Side-chain changes in a nanobody against a putative quinol monooxygenase

The starting design was a nanobody (VHH) modelled against a putative quinol monooxygenase from Mammaliicoccus sciuri. Its CDR3 loop lay along a strand of the target, while CDR1 and CDR2 met nearby helices and a loop. All structures and binding effects described here were computed, and none was checked by experiment.

Target sequence: MVEKDYVYCTAIIKSTNKVDYDQLIDIFKELEKNTSEEEGCISFQVIPMLKEKGTIALWEVWKDKEAFYKHHSFSHTIRIAEQKLTEVIVFESSVKLEI

Starting nanobody: QVQLQESGGGLVQAGGSLRLSCAASGGTDGIFAMAWFRQAPGKAREFAAGIRVVSGSTDYEDSVKGRFTISRDNAKNTMYLQMNSLKPEDTAVYYCAASDVPWYSADWKESNFDYWGKGTQVTVSS

Modelled complex:
């Protein structure tokens, strides 16, 4: 069954305040655009939450584990990760590390 | 599940060096970060050094900066901690930890790490 292979991820992340919230949203919307063009990205949504809390929700659907893992190797992902702009409040996925 | 095994601990004189290893096995593809935490007797476990698996970027607790170097060999699924200029206050059990929480966390809080080794003792004598 094709849909059983999909990887679903959700996160709530919070600004580290290295940039203001509006700038953070602009950065993450650019990530959203670039990520949506990756092979195997079914959906990648950046959802601004309350500005005063500095939070963003992420909703992600990937074709498979390989697509999900490869997302983290693209230059558009790495460049943002290196700026250390956010902290994870909640992260959940439909997959677990193999035993 | 991911299994982590530390090695390389031991007794060393102040000013000496040790290299800790952490071998990871059991489906490591979803590991996005690895770290060393340490726990001195009677104290809480604290972050010492971390490495982000994909980018290779590293972070260090202030008291170990310049003395400790974390690295990773992707081919062997092994993380290392080179500890130089060791001090008695570095005495602790050192734990290898791994996280499947993706890249967008800038902090190294213990709650981001679900996979832990059993620890290896490092004792630094004066």
């Amino acid at each position: 069954m094709v849909e059983k292979d999909y990887v679903y991820c959700t996160a709530i992340i919070k600004s580290t305040n290295k940039v203001d919230y509006d700038q953070l949203i602009d950065i993450f919307k650019e990530l959203e655009k670039n990520t949506s063009e990756e092979e195997g990205c079914i959906s990648f949504q950046v959802i601004p939450m309350l500005k005063e809390k500095g939070t963003i929700a992420l909703w992600e659907v990937w074709k498979d584990k390989e697509a999900f893992y490869k997302h983290h190797s693209f230059s558009h992902t790495i460049r943002i990760a290196e700026q250390k702009l956010t902290e994870v409040i909640v992260f959940e996925s439909s997959v677990k590390l193999e035993i | 599940q991911v299994q982590l095994q530390e090695s390389g601990g031991g007794l060393v004189q102040a000013g000496g060096s040790l290299r800790l290893s952490c071998a990871a096995s059991g489906g490591t593809d979803g590991i996005f970060a690895m770290a060393w935490f340490r726990q001195a007797p009677g104290k809480a476990r604290e972050f010492a050094a971390g490495i982000r698996v994909v980018s290779g970027s590293t972070d260090y607790e202030d008291s170990v900066k310049g003395r400790f170097t974390i690295s990773r060999d992707n081919a062997k699924n092994t993380m290392y901690l080179q500890m130089n200029s060791l001090k008695p206050e570095d005495t602790a059990v050192y734990y290898c930890a791994a996280s499947d929480v993706p890249w967008y966390s800038a902090d190294w809080k213990e709650s981001n790490f679900d996979y832990w080794g059993k620890g290896t003792q490092v004792t630094v004598s004066s």

Residues are numbered sequentially along each chain, not by an antibody scheme. In CDR3, Y104 and A106 hydrogen-bonded to target T86, and S105 to the backbone of target V88. Binder F32, V101 and P102 covered a largely aromatic surface formed by target F68, Y69, H72, V88 and F91, and binder D59 made a salt bridge with target K84. Each step changed the incumbent, the best design up to that point, and was judged against it.

Step 1 combined V54S in CDR2 with W103T and D107N in CDR3. V54 had rested against target I78, W103 against target A81, and D107 against the similarly charged target E87. Predicted affinity decreased sharply, and the variant could not be placed reliably on the target. Losing two hydrophobic contacts may have outweighed any relief of charge repulsion.

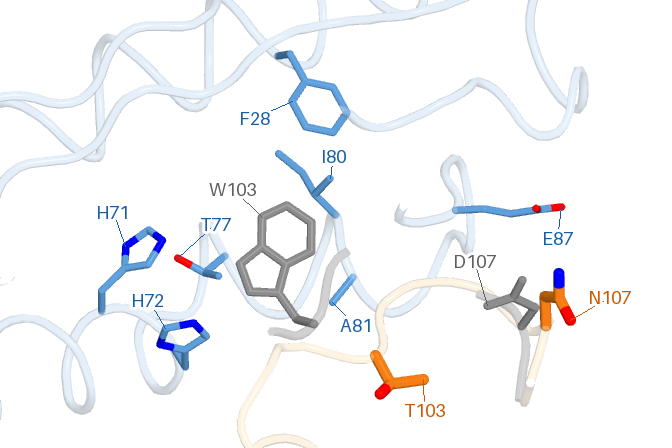
W103T and D107N overlaid on the incumbent's pose near target H72, A81 and E87, with old side chains gray, new ones orange and target residues blue. In every panel, a dashed line is a polar contact in that particular model; the text goes by what most predictions agree on, which may be fewer bonds.

Step 2 made D29V, A106H and Y115L. D29 in CDR1 had grazed target Y69, A106 had lain against target K84 beside its backbone bond to T86, and Y115 had no lasting partner. The modelled interaction became much weaker, with no dependable binding position. Histidine may have been too bulky where the two backbones met, although its effect was not isolated.

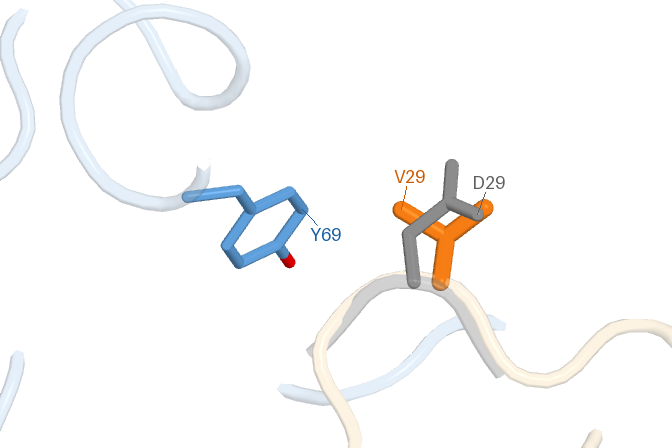
D29V overlaid on the incumbent's pose beside target Y69.

Step 3 introduced I31L, R52I and S105G, one in each CDR. I31 had made no consistent contact, R52 had sat near the positive charge of target K84, and S105 had touched and hydrogen-bonded to target V88. The set was predicted to impair binding severely, leaving the new contacts undefined. Glycine could have loosened the stretch of CDR3 that followed the target strand.

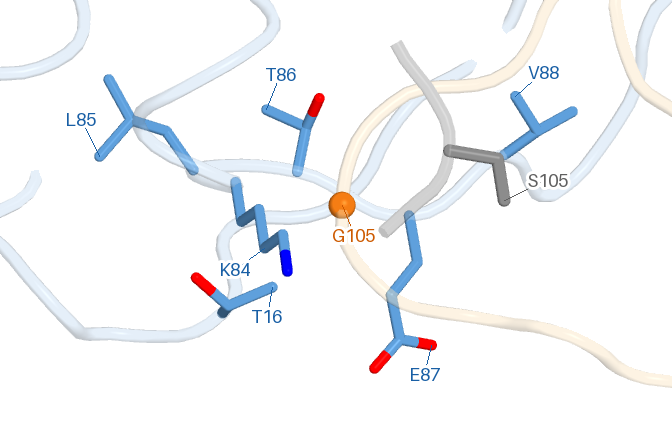
S105G overlaid on the incumbent's pose near target T86, E87 and V88.

Step 4 changed CDR3 with Y104S, S105R and D107E. The Y104 ring had reached target A11, I13, L58 and V88, while S105 and D107 had met target V88 and E87, respectively. The predicted effect was strongly negative, and no trustworthy complex emerged. Plausibly, serine left a hydrophobic space unfilled and arginine crowded the strand, while glutamate preserved the repulsion.

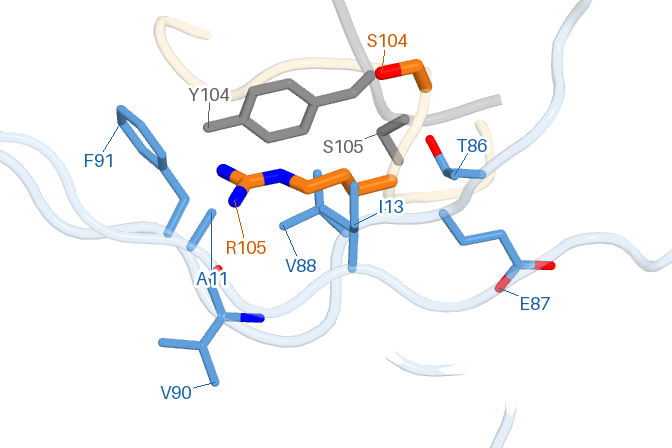
Y104S and S105R overlaid on the incumbent's pose among target A11, I13, E87 and V88.

Step 5 paired D100Y with S105N. D100 had only brushed target F91 and L97, whereas S105 had bonded to the target's V88 backbone. Predicted affinity fell steeply, and the binder's placement became uncertain. Asparagine can also form hydrogen bonds, so its size may have been the trouble, but the new tyrosine could equally have been responsible.

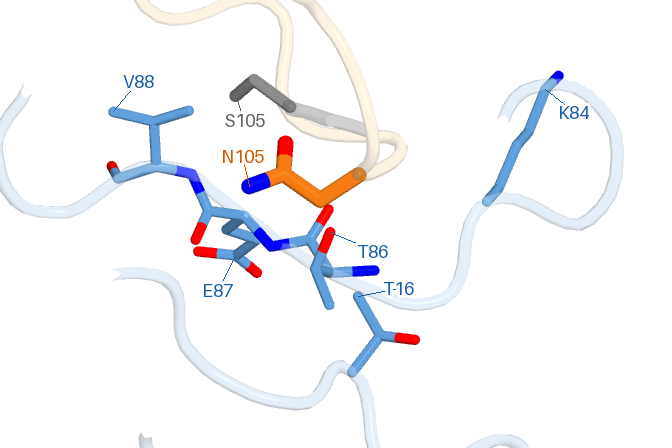
S105N overlaid on the incumbent's pose beside target T86, E87 and V88.

Step 6 brought in D29G, P102A and A106G. D29 had skimmed target Y69, P102 had nestled among target F68, H72 and F91, and A106 had leaned on target K84. The modelled interaction got far weaker, without a well-defined arrangement. All three changes remove side-chain atoms and free the backbone, which may have cost the loops their shape.

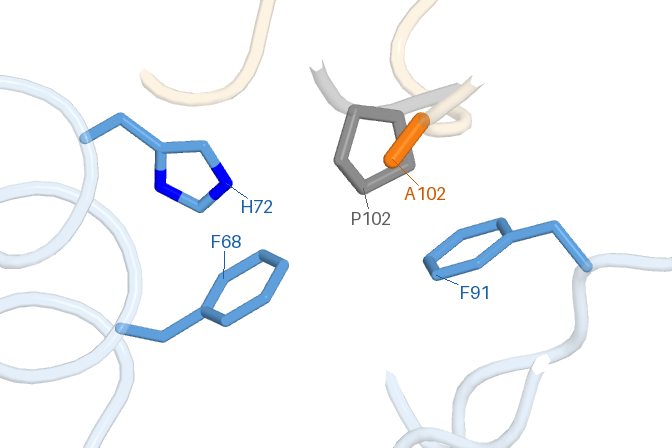
P102A overlaid on the incumbent's pose with target F68, H72 and F91.

Step 7 tried W103R and S105T, at residues that had contacted target A81 and V88, respectively. Together they were predicted to impair binding greatly, and no contacts could be assigned with confidence. A charge near a largely nonpolar surface, or a branched side chain tight against the strand, could account for this. The starting design remained the incumbent.

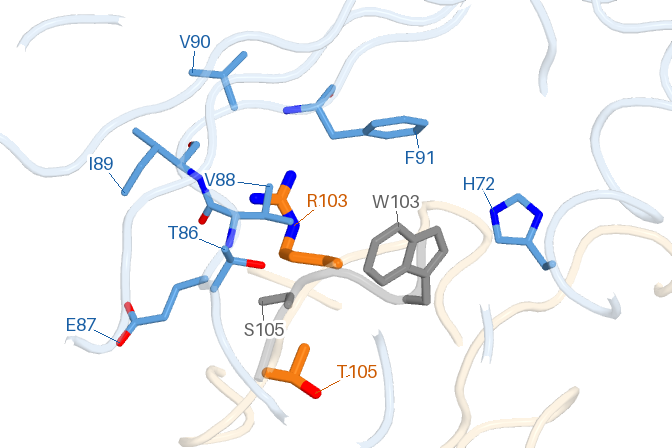
W103R and S105T overlaid on the incumbent's pose near target H72, V88 and F91.

Step 8 combined G30W, W103P and Y104F. G30 had made only glancing contact with target Y69 and L97, W103 had lain on target A81, and Y104 had sat among target A11, I13, L58 and V88. Predicted affinity increased, and all three changes were carried forward. W30 now lay against target K65, F68 and V95, and P103 against target H72. F104 kept the backbone bond to target T86, but its ring had different target neighbours: F28, L31, T77, I80 and A81. Binder S57 also gained a hydrogen bond to target E82, while V54 left target I78. Removing the tryptophan at 103 may have opened this hydrophobic pocket to phenylalanine, which has no hydroxyl to bury, though no single change can be credited.

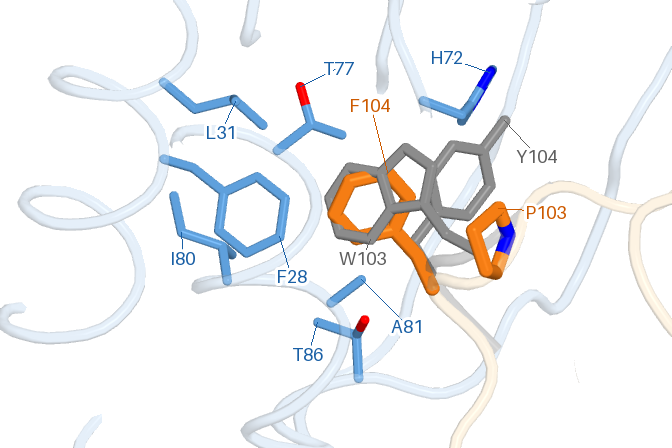
Y104F and W103P with target F28, L31, H72, T77, I80, A81 and T86.

Step 9 made A106G alone, at the alanine that touched target K84 and paired backbones with target T86. The predicted effect was large and negative, and the nanobody no longer had a credible position. Glycine can make the same backbone bond, so the loss probably reflected the missing methyl contact or added flexibility. This change might also have sufficed to spoil step 6.

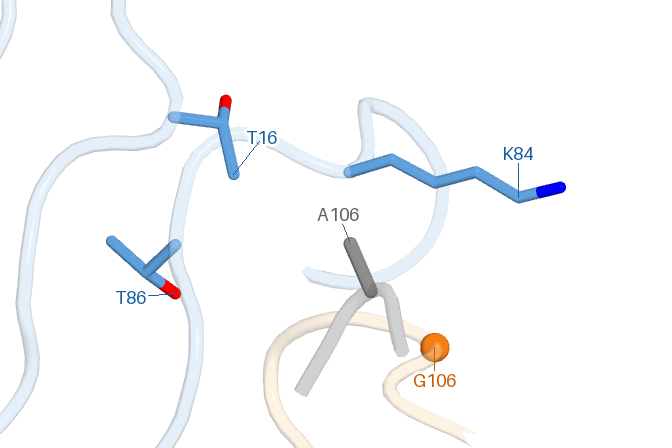
A106G overlaid on the incumbent's pose near target T16, K84 and T86.

Step 10 introduced N112L at a CDR3 residue that had lightly touched target V88. The modelled interaction got stronger, and this variant became the incumbent. The leucine's contact with V88 was just as marginal, although binder P102 picked up a contact with target F68. The contacts do not clearly explain the gain; leucine may have helped settle the loop.

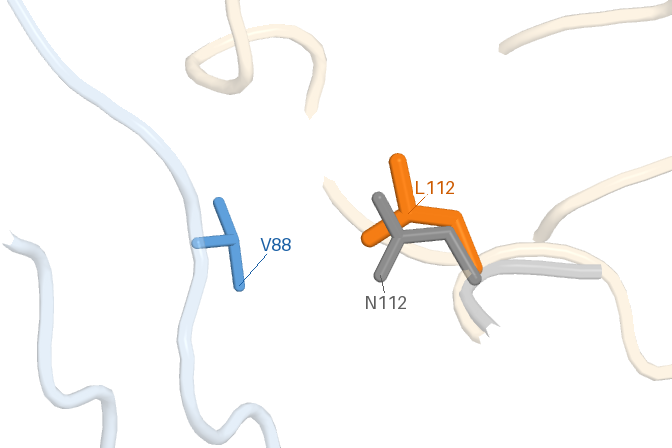
N112L beside target V88.

Step 11 tested D29S, where the aspartate had been at the edge of contact with target Y69. Predicted affinity was essentially unchanged, and the incumbent stayed. Serine grazed Y69 in the same way, suggesting that the charge at this peripheral position mattered little.

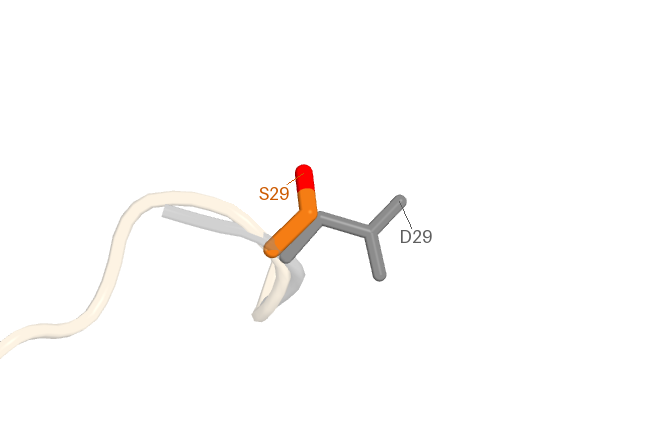
D29S, with no target residue near enough to be drawn.

Step 12 made D29Y, D100L and P103D. In the incumbent, D29 brushed target Y69, D100 formed a salt bridge with target K96, and P103 rested on target H72. The modelled interaction weakened drastically, and its geometry was unresolved. Aspartate at 103 may have relaxed the loop and brought a charge close to the hydrophobic pocket, but the other changes could have contributed.

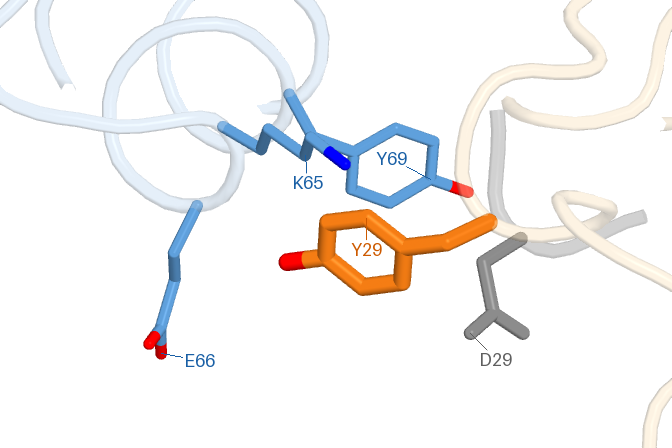
D29Y with target K65, E66 and Y69.

Step 13 paired W30E with D100L. W30 by then lay against target K65, E66 and Y69, and D100 held its salt bridge to target K96. The pair was predicted to improve binding, and both changes were kept. E30 formed a salt bridge with K65 while still touching Y69, and L100 lay against K96. Binder F104 gained contact with target H72 as P103 lost it, and binder V54 lost contact with target Y69. Glutamate complements a lysine's charge and leucine can cover its hydrocarbon stem, so either change could have helped. The result also made D100L a less likely cause of the loss in step 12.

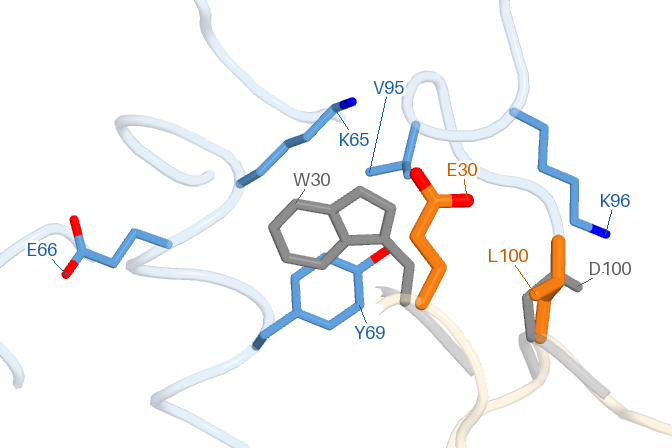
W30E and D100L with target K65, E66, Y69, V95 and K96.

Step 14 combined F32D and R52N. F32 had pressed against target F68, Y69 and H72, while R52 scarcely reached target E82 and K84. A large decrease in predicted affinity followed, with no reliable model of the complex. Putting a carboxylate in place of a ring within an aromatic cluster seems the likelier cause, though the two changes were not separated.

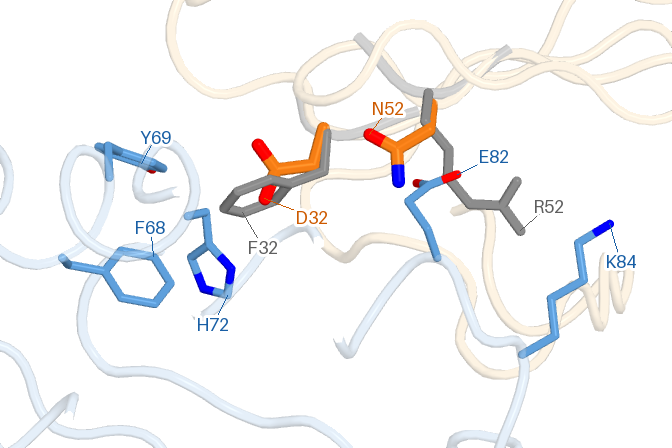
F32D and R52N overlaid on the incumbent's pose near target F68, Y69, H72, E82 and K84.

Step 15 made E30Y, replacing the glutamate that paired with target K65 and touched target Y69. The predicted effect was about neutral, so E30 was retained. The tyrosine lay against K65, and binder V54 regained contact with target Y69. The salt bridge thus appeared dispensable, perhaps because these contacts made up for it.

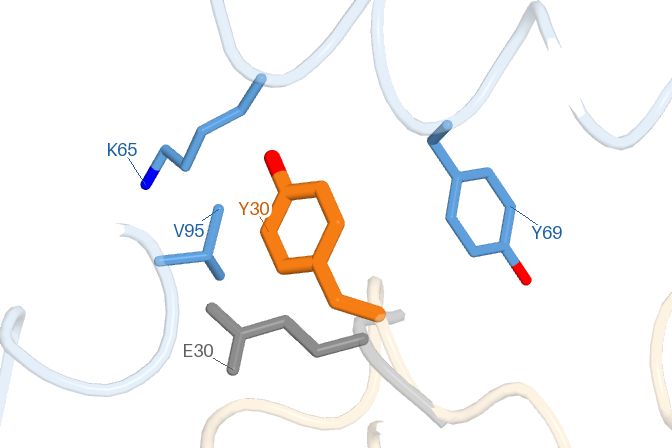
E30Y with target K65, Y69 and V95.

Step 16 introduced D29Y, S57T and S105E. D29 had skimmed target Y69, S57 had hydrogen-bonded to target E82, and S105 had fitted against target E87 and V88, bonding to the latter's backbone. These changes were predicted to impair binding heavily, and the nanobody sat differently. Y29 now bonded to the backbone of target E82 and touched target K84, T57 had no stable partner, and E105 lay against target V95. Glutamate may have been too long and too negative to remain beside target E87, although the shifted pose makes blame hard to assign.

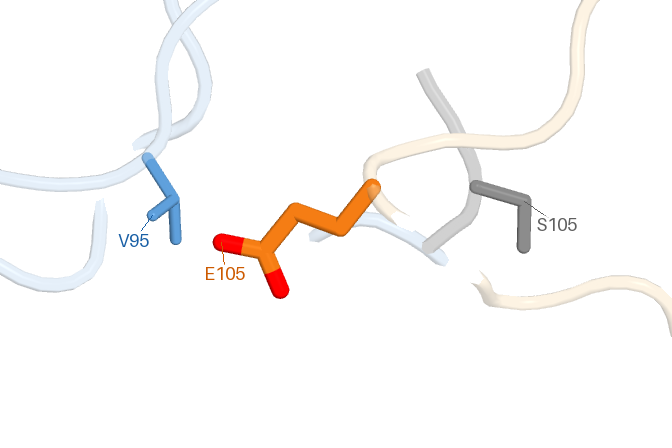
S105E near target V95, with the incumbent overlaid on the variant's pose.

The best design overall came from step 13 and differed from the start by G30E, D100L, W103P, Y104F and N112L. Its predicted binding was far stronger than that of the starting design, and its interface was modelled with confidence.

Final nanobody: QVQLQESGGGLVQAGGSLRLSCAASGGTDEIFAMAWFRQAPGKAREFAAGIRVVSGSTDYEDSVKGRFTISRDNAKNTMYLQMNSLKPEDTAVYYCAASLVPPFSADWKESLFDYWGKGTQVTVSS

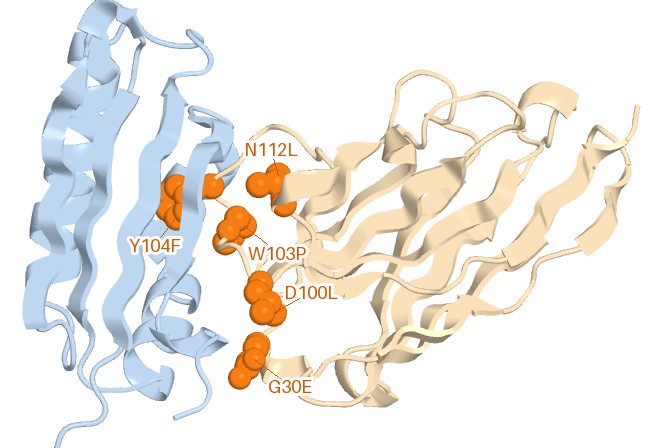
The whole final complex, with the target pale blue, the binder pale orange and side chains that differ from the start shown as orange spheres.

The predictions favored a binder whose CDR3 follows the target strand from T86 to V88, held by hydrogen bonds from binder positions 104 to 106. They favored phenylalanine at 104, accompanied by proline at 103, in the pocket lined by target F28, L31, T77, I80 and A81, followed by a small serine and alanine. Glycine at 106 was sharply unfavorable on its own. Every variant that replaced S105 also fared badly in the models, though each carried other changes.

The favored design kept nonpolar F32, V101 and P102 over the surface around target F68, H72 and F91, with L100 against target K96 and L112 now against target V88. Polar contacts surrounded this core: binder S55 and S57 hydrogen-bonded to target E82, and binder E30, D59 and D114 paired with target K65, K84 and K96, respectively. Binder position 29 tolerated serine, and position 30 tolerated tyrosine. Largely on the evidence of combined changes, the predictions argued against charged side chains at binder positions 32 and 103, against shrinking 102 or 104, and against added bulk or flexibility at 105 and 106.